The target is an ABM domain-containing protein from a Chloroflexota bacterium.

Target sequence: MTGRVTVFFEANPERRARLLELLRADAEGSPAEPGNVCFRVSQDIVDSDRFVICEDWESREALHEHFEQDYAKAVKAAFTDPQLITGFDTWFAGEGA

Starting minibinder sequence: DSYFYLKIRYDVENGIFYVRVGDKEFYFIKDKDGDLKLLGHDDDDDDDDLLEYIRKLIKLLFN

All structures and binding outcomes described here are computed predictions, and none has been measured experimentally.

## Variant 1: Val12Tyr

The first replacement, Val12Tyr, alters a binder loop residue that rests against target Pro82 and Thr86. Predicted binding is stronger, and the variant becomes the parent sequence. The tyrosine lies along target Phe79, Thr80, Pro82 and Ile85 to Phe88, and hydrogen-bonds to the backbone of Phe79 and Ile85. A large ring with a polar tip probably fills this site better than valine, outweighing losses elsewhere, including a backbone hydrogen bond between binder Tyr10 and target Phe88.

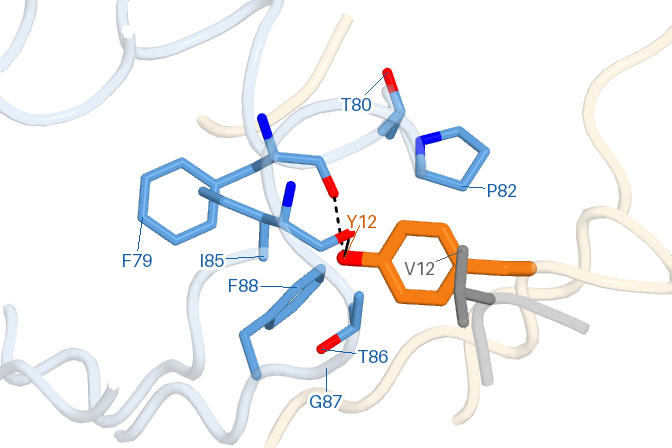
Val12Tyr beside target Phe79, Pro82 and Phe88, with the old side chain gray, the new one orange and target residues blue. In every panel, a dashed line is a polar contact in that particular model; the text follows the consensus of the predictions, so the two can differ.

## Variant 2: Lys7His, Tyr12Gln and Phe17Asn

Lys7His replaces the binder's salt-bridge partner for target Asp89, Tyr12Gln removes the newly placed ring, and Phe17Asn changes a second-strand residue touching target Thr80. The variant ranks far worse and is discarded. Its position on the target cannot be predicted reliably. Losing a charge pair and two aromatic rings could explain this, although their effects cannot be separated.

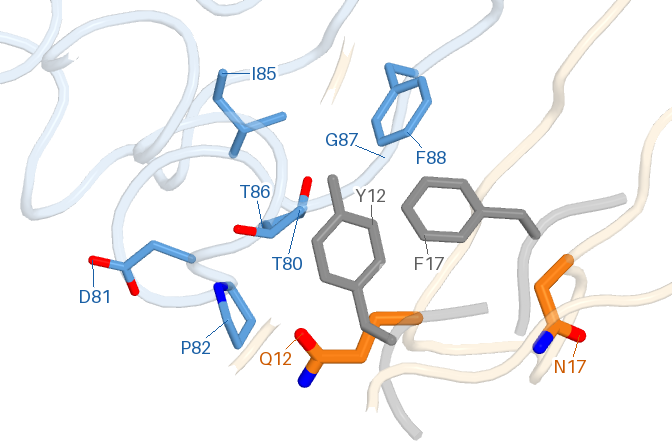
Tyr12Gln and Phe17Asn near target Thr80, Pro82 and Phe88.

## Variant 3: Lys7Arg

In the binder's first strand, Lys7 pairs with target Asp89 and leans against Trp91. With Lys7Arg, predicted binding is stronger, giving a new parent sequence. Arginine keeps the same partners, so the contacts alone do not explain the gain. Its flat, charged guanidinium group may better suit a carboxylate lying beside an aromatic ring.

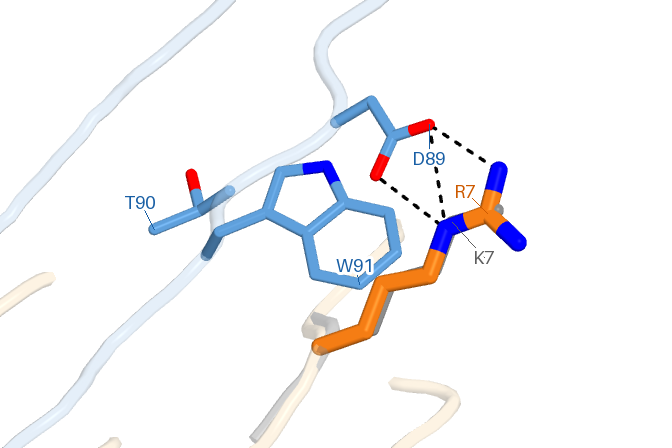
Lys7Arg with target Asp89, Thr90 and Trp91.

## Variant 4: Phe4Met, Leu6Asn and Arg7Phe

Phe4Met, Leu6Asn and Arg7Phe all fall in the first strand, where the original residues form backbone hydrogen bonds with target Gly94 and Phe92 and the salt bridge with Asp89, respectively. Predicted binding is much weaker, and the parent sequence stands. No dependable binding arrangement emerges. Phenylalanine cannot form the salt bridge and asparagine generally favors strands less than leucine, so several causes are plausible.

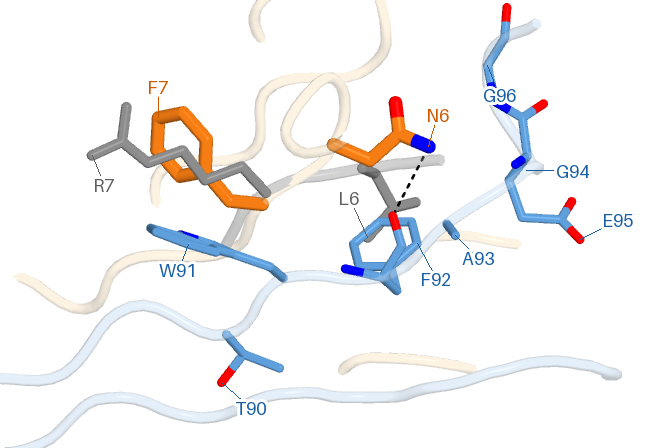
Leu6Asn and Arg7Phe along target Thr90 to Gly96.

## Variant 5: Tyr5Met, Arg7His and Tyr10Glu

Binder Tyr5 touches target Trp91 and Ala93, Arg7 pairs with Asp89, and Tyr10 covers Thr80 and Phe88. The combination of Tyr5Met, Arg7His and Tyr10Glu ranks far worse and is dropped. The binder's placement is again uncertain. Histidine is short and mostly uncharged, and glutamate brings a charge to a largely nonpolar patch, either of which might contribute.

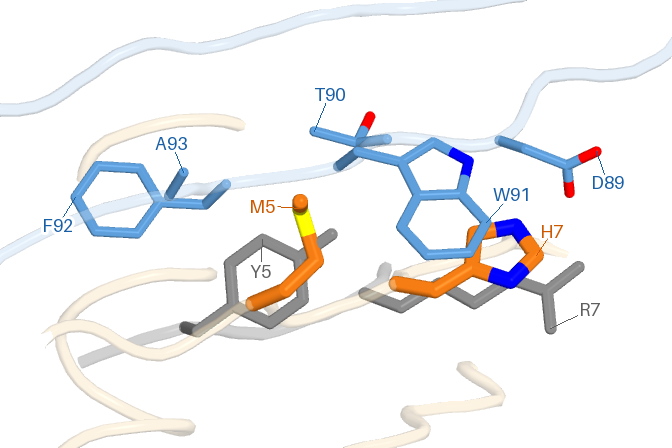
Arg7His and Tyr5Met opposite target Asp89, Trp91 and Ala93.

## Variant 6: Phe62Tyr

Phe62Tyr adds a hydroxyl to a ring in the binder's helix that sits against target Phe79, Phe88 and Thr90. Predicted binding is essentially unchanged, so phenylalanine stays. Tyrosine retains those contacts and hydrogen-bonds to Thr90. The new bond may only repay the cost of withdrawing the hydroxyl from water.

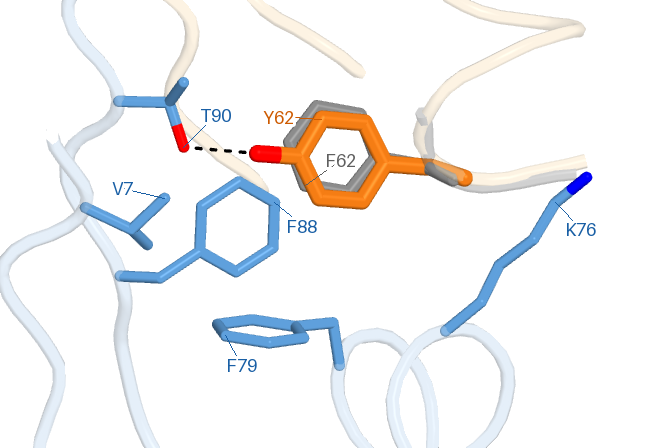
Phe62Tyr among target Phe79, Phe88 and Thr90.

## Variant 7: Ser2His

Near the binder's amino terminus, Ser2 forms a backbone hydrogen bond with target Gly96. Ser2His ranks about the same and is not adopted. Histidine makes the same bond, as expected for an interaction that does not involve the side chain.

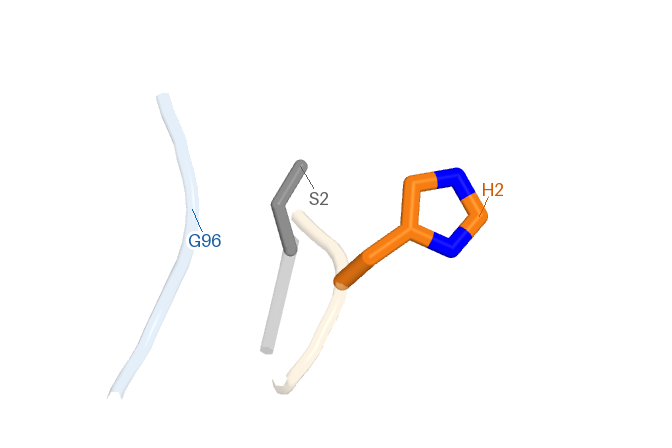
Ser2His next to target Gly96.

## Variant 8: Tyr53Ala

Tyr53Ala truncates a helix residue that hydrogen-bonds to target Arg60 and the Glu95 backbone and also touches Gly96. The ranking hardly moves, and the parent sequence is kept. Alanine only grazes target Gly96 and Ala97. Despite its extensive contacts, the tyrosine appears to contribute little net benefit.

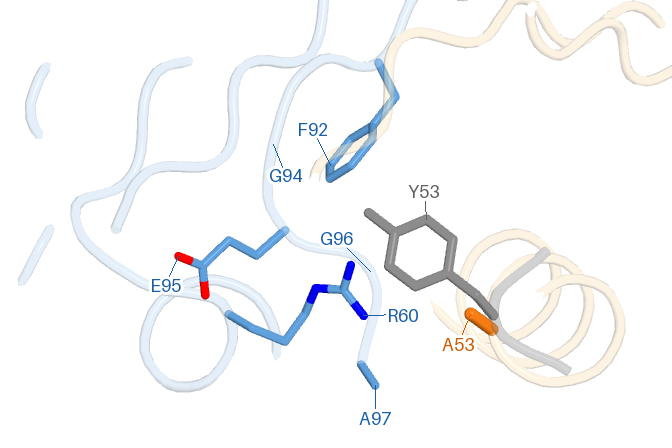
Tyr53Ala near target Arg60, Glu95 and Gly96.

## Variant 9: Tyr53Leu and Leu61Phe

Tyr53Leu revisits the residue facing target Arg60 and Glu95, while Leu61Phe enlarges a helix residue touching target Phe67. Predicted binding is weaker, and neither is retained. Leu53 makes no lasting contact, whereas Phe61 reaches target Val5, Leu63, Phe67 and Phe92. Since alanine is tolerated at binder position 53, crowding by Phe61 is a reasonable suspect, but it is not tested alone.

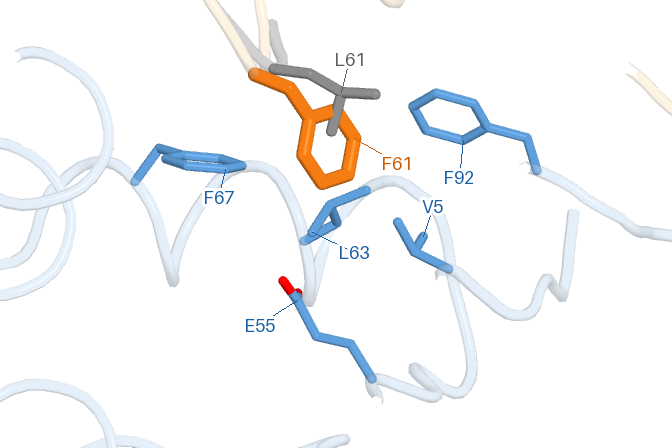
Leu61Phe with target Val5, Leu63, Phe67 and Phe92.

## Variant 10: Phe4Tyr and Leu57Ile

Phe4Tyr modifies a strand residue that bonds to the target Gly94 backbone and touches Gly96, and Leu57Ile reshapes a helix residue against target Phe92. The pair ranks better and enters the parent sequence. Both positions keep their contacts, while binder Tyr53 gains a hydrogen bond to the target Gly94 backbone and binder Leu61 reaches Phe92. The helix may settle more closely, though neither replacement can be credited individually.

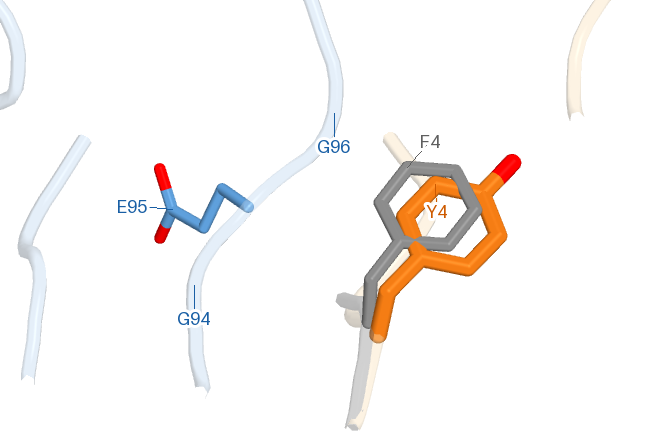
Phe4Tyr beside target Gly94, Glu95 and Gly96.

## Variant 11: Leu6Arg, Phe62Tyr and Asn63Phe

Binder Leu6 lies against target Phe92, Phe62 against Phe79, Phe88 and Thr90, and the terminal Asn63 just brushes Lys76. With Leu6Arg, Phe62Tyr and Asn63Phe, predicted binding is far weaker, and the variant is set aside. Arg6 keeps its backbone pairing, Tyr62 hydrogen-bonds to target Thr90, and Phe63 remains peripheral. However, binder Tyr53 loses its bonds to the target backbone, and Arg7 nestles less closely against Asp89. Because Phe62Tyr alone was neutral on an earlier parent sequence, the charge introduced beside target Phe92 is a plausible but unproven cause.

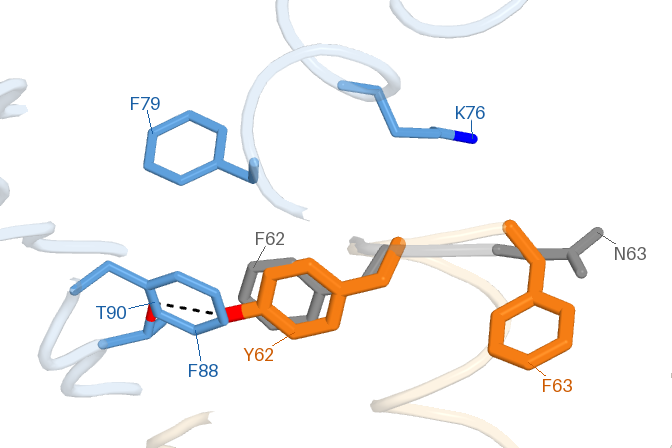
Phe62Tyr and Asn63Phe near target Lys76, Phe79, Phe88 and Thr90.

## Variant 12: Tyr53Trp and Leu60Ala

Tyr53Trp enlarges the ring bonded to target Arg60, Gly94 and Glu95, and Leu60Ala shortens a helix side chain that meets target Leu63, His64 and Phe67. This variant ranks worse and is not carried forward. Trp53 touches target Phe92, Glu95 and Gly96, keeping only the hydrogen bond to Glu95. Ala60 retains just a backbone bond to target Lys76. The lost leucine contacts offer a likely explanation, although the bulky tryptophan may share responsibility.

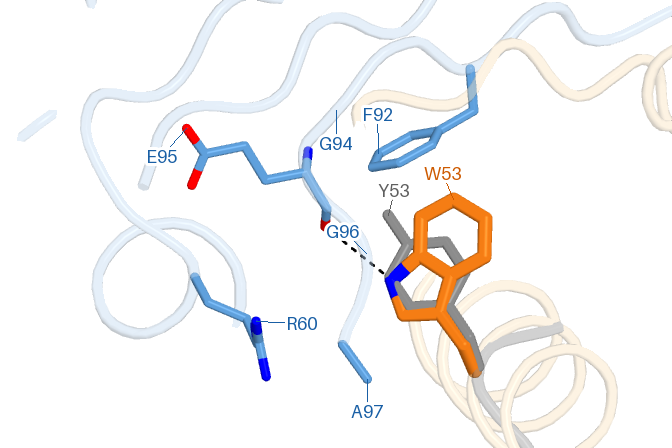
Tyr53Trp near target Arg60, Phe92 and Glu95.

## Variant 13: Tyr3Phe and Tyr5Phe

Tyr3Phe and Tyr5Phe remove hydroxyls from the first strand, where Tyr3 spans target Ala93 to Glu95 and Tyr5 touches Ala93. Predicted binding stays about level, leaving the parent sequence in place. Both rings hold their contacts, and Phe5 also meets target Trp91, suggesting that the hydroxyls are dispensable.

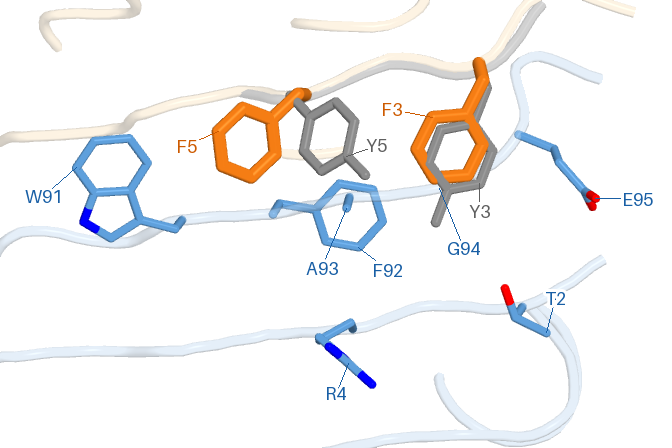
Tyr3Phe and Tyr5Phe along target Trp91 to Glu95.

## Variant 14: Phe17Thr

Phe17Thr changes a second-strand residue that only skims target Thr80 and Phe88. The variant ranks worse, so phenylalanine remains. Threonine has no persistent contact with the target. In addition, binder Tyr10 loses target Thr80, and Tyr12 loses Ile85 and Thr86. Phe17 therefore seems to act indirectly, supporting the neighboring rings that engage the target.

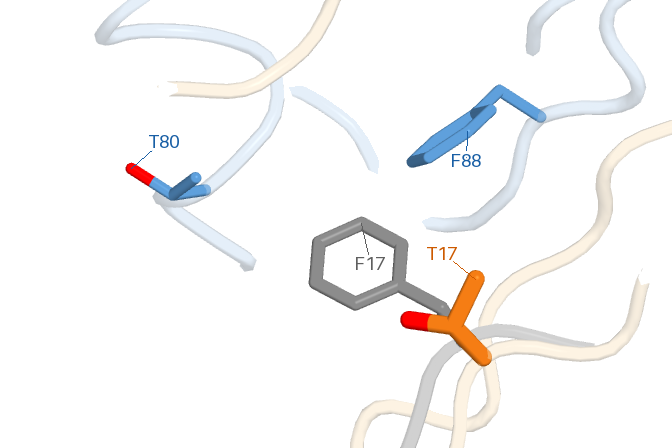
Phe17Thr near target Thr80 and Phe88.

## Variant 15: Asp1Ser, Tyr5Ile and Tyr53Phe

Asp1Ser changes a terminal residue with no stable target contact, Tyr5Ile replaces the ring on target Ala93, and Tyr53Phe removes the hydroxyl from the residue bonded to target Arg60, Gly94 and Glu95. Predicted binding is stronger, and all three join the parent sequence. Ser1 stays free, Ile5 meets target Trp91, and Phe53 lies against Arg60, Phe92, Glu95 and Gly96 without hydrogen bonds. Binder Ile57 also reaches target Arg60. Closer nonpolar contact, isoleucine's preference for strands and less negative charge near an acidic target tail could each help.

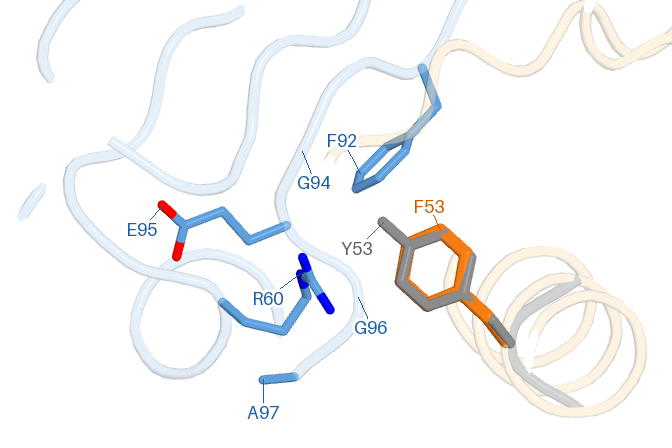
Tyr53Phe among target Arg60, Phe92, Glu95 and Gly96.

## Variant 16: Tyr3Phe

Tyr3Phe now comes alone, at the strand position covering target Ala93, Gly94 and Glu95. It ranks much like the parent sequence, which keeps its tyrosine. The contacts are preserved, again suggesting that this hydroxyl adds little.

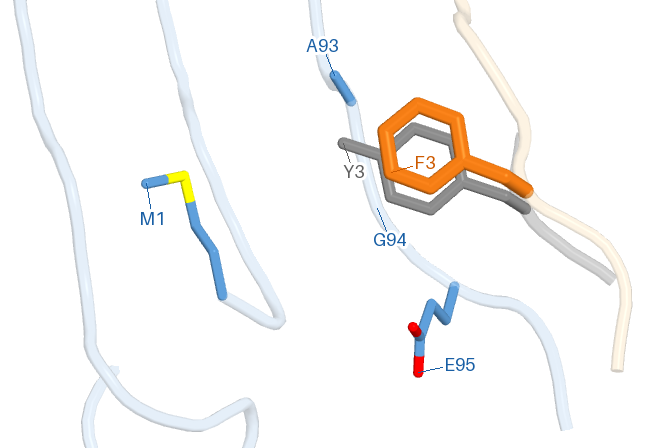
Tyr3Phe beside target Ala93, Gly94 and Glu95.

## Variant 17: Arg9Gln

Arg9Gln neutralizes a strand residue that rests against target Asp89 without forming a salt bridge. Predicted binding shows no clear change, and the replacement is not kept. Glutamine makes the same contact, so the charge here appears unnecessary, perhaps because binder Arg7 already pairs with the aspartate.

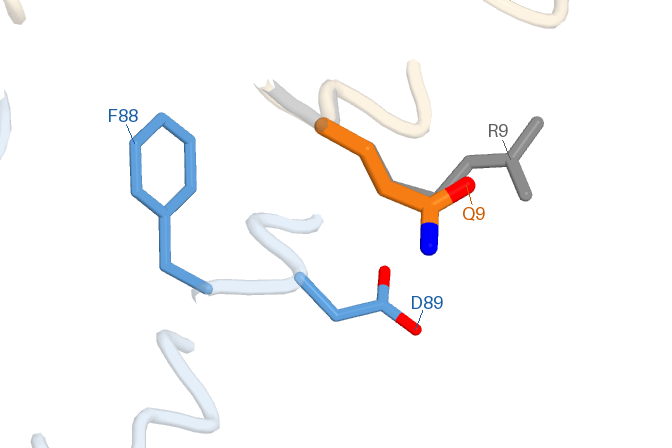
Arg9Gln with target Phe88 and Asp89.

## The resulting design and the target's preferences

The best design is variant 15, which ranks far better than the start and has a confidently predicted interface. It carries Asp1Ser, Phe4Tyr, Tyr5Ile, Lys7Arg, Val12Tyr, Tyr53Phe and Leu57Ile.

Final sequence: SSYYILRIRYDYENGIFYVRVGDKEFYFIKDKDGDLKLLGHDDDDDDDDLLEFIRKIIKLLFN

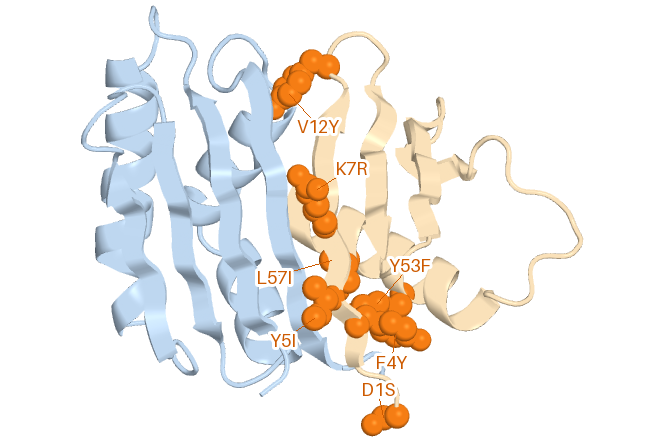
The final complex, with the target pale blue, the binder pale orange and side chains that differ from the start as orange spheres.

The predictions favor a binder strand that pairs with the target's edge strand, through backbone hydrogen bonds from binder positions 4, 6 and 8 to target Gly94, Phe92 and Thr90. The best-supported side-chain preferences, each tested singly, are arginine at binder position 7 for target Asp89 and Trp91, tyrosine at 12 for the stretch from target Phe79 to Phe88, and a supporting phenylalanine at 17.

The remaining interface is largely nonpolar. In the best design, binder Leu6, Phe53 and Ile57 gather around target Phe92, Leu60 and Leu61 meet target Phe67, and Tyr10 and Phe62 cover target Phe88. Binder positions 2, 3, 9 and 62 accept the substitutions tried singly, and position 53 tolerates alanine.

The predictions disfavor variants that remove the positive charge at binder position 7, place polar or charged residues at 6 or 10, shrink 12 or 60, or enlarge 61, although these warnings all come from combined replacements. Additional hydrogen bonds or contacts do not by themselves ensure stronger predicted binding.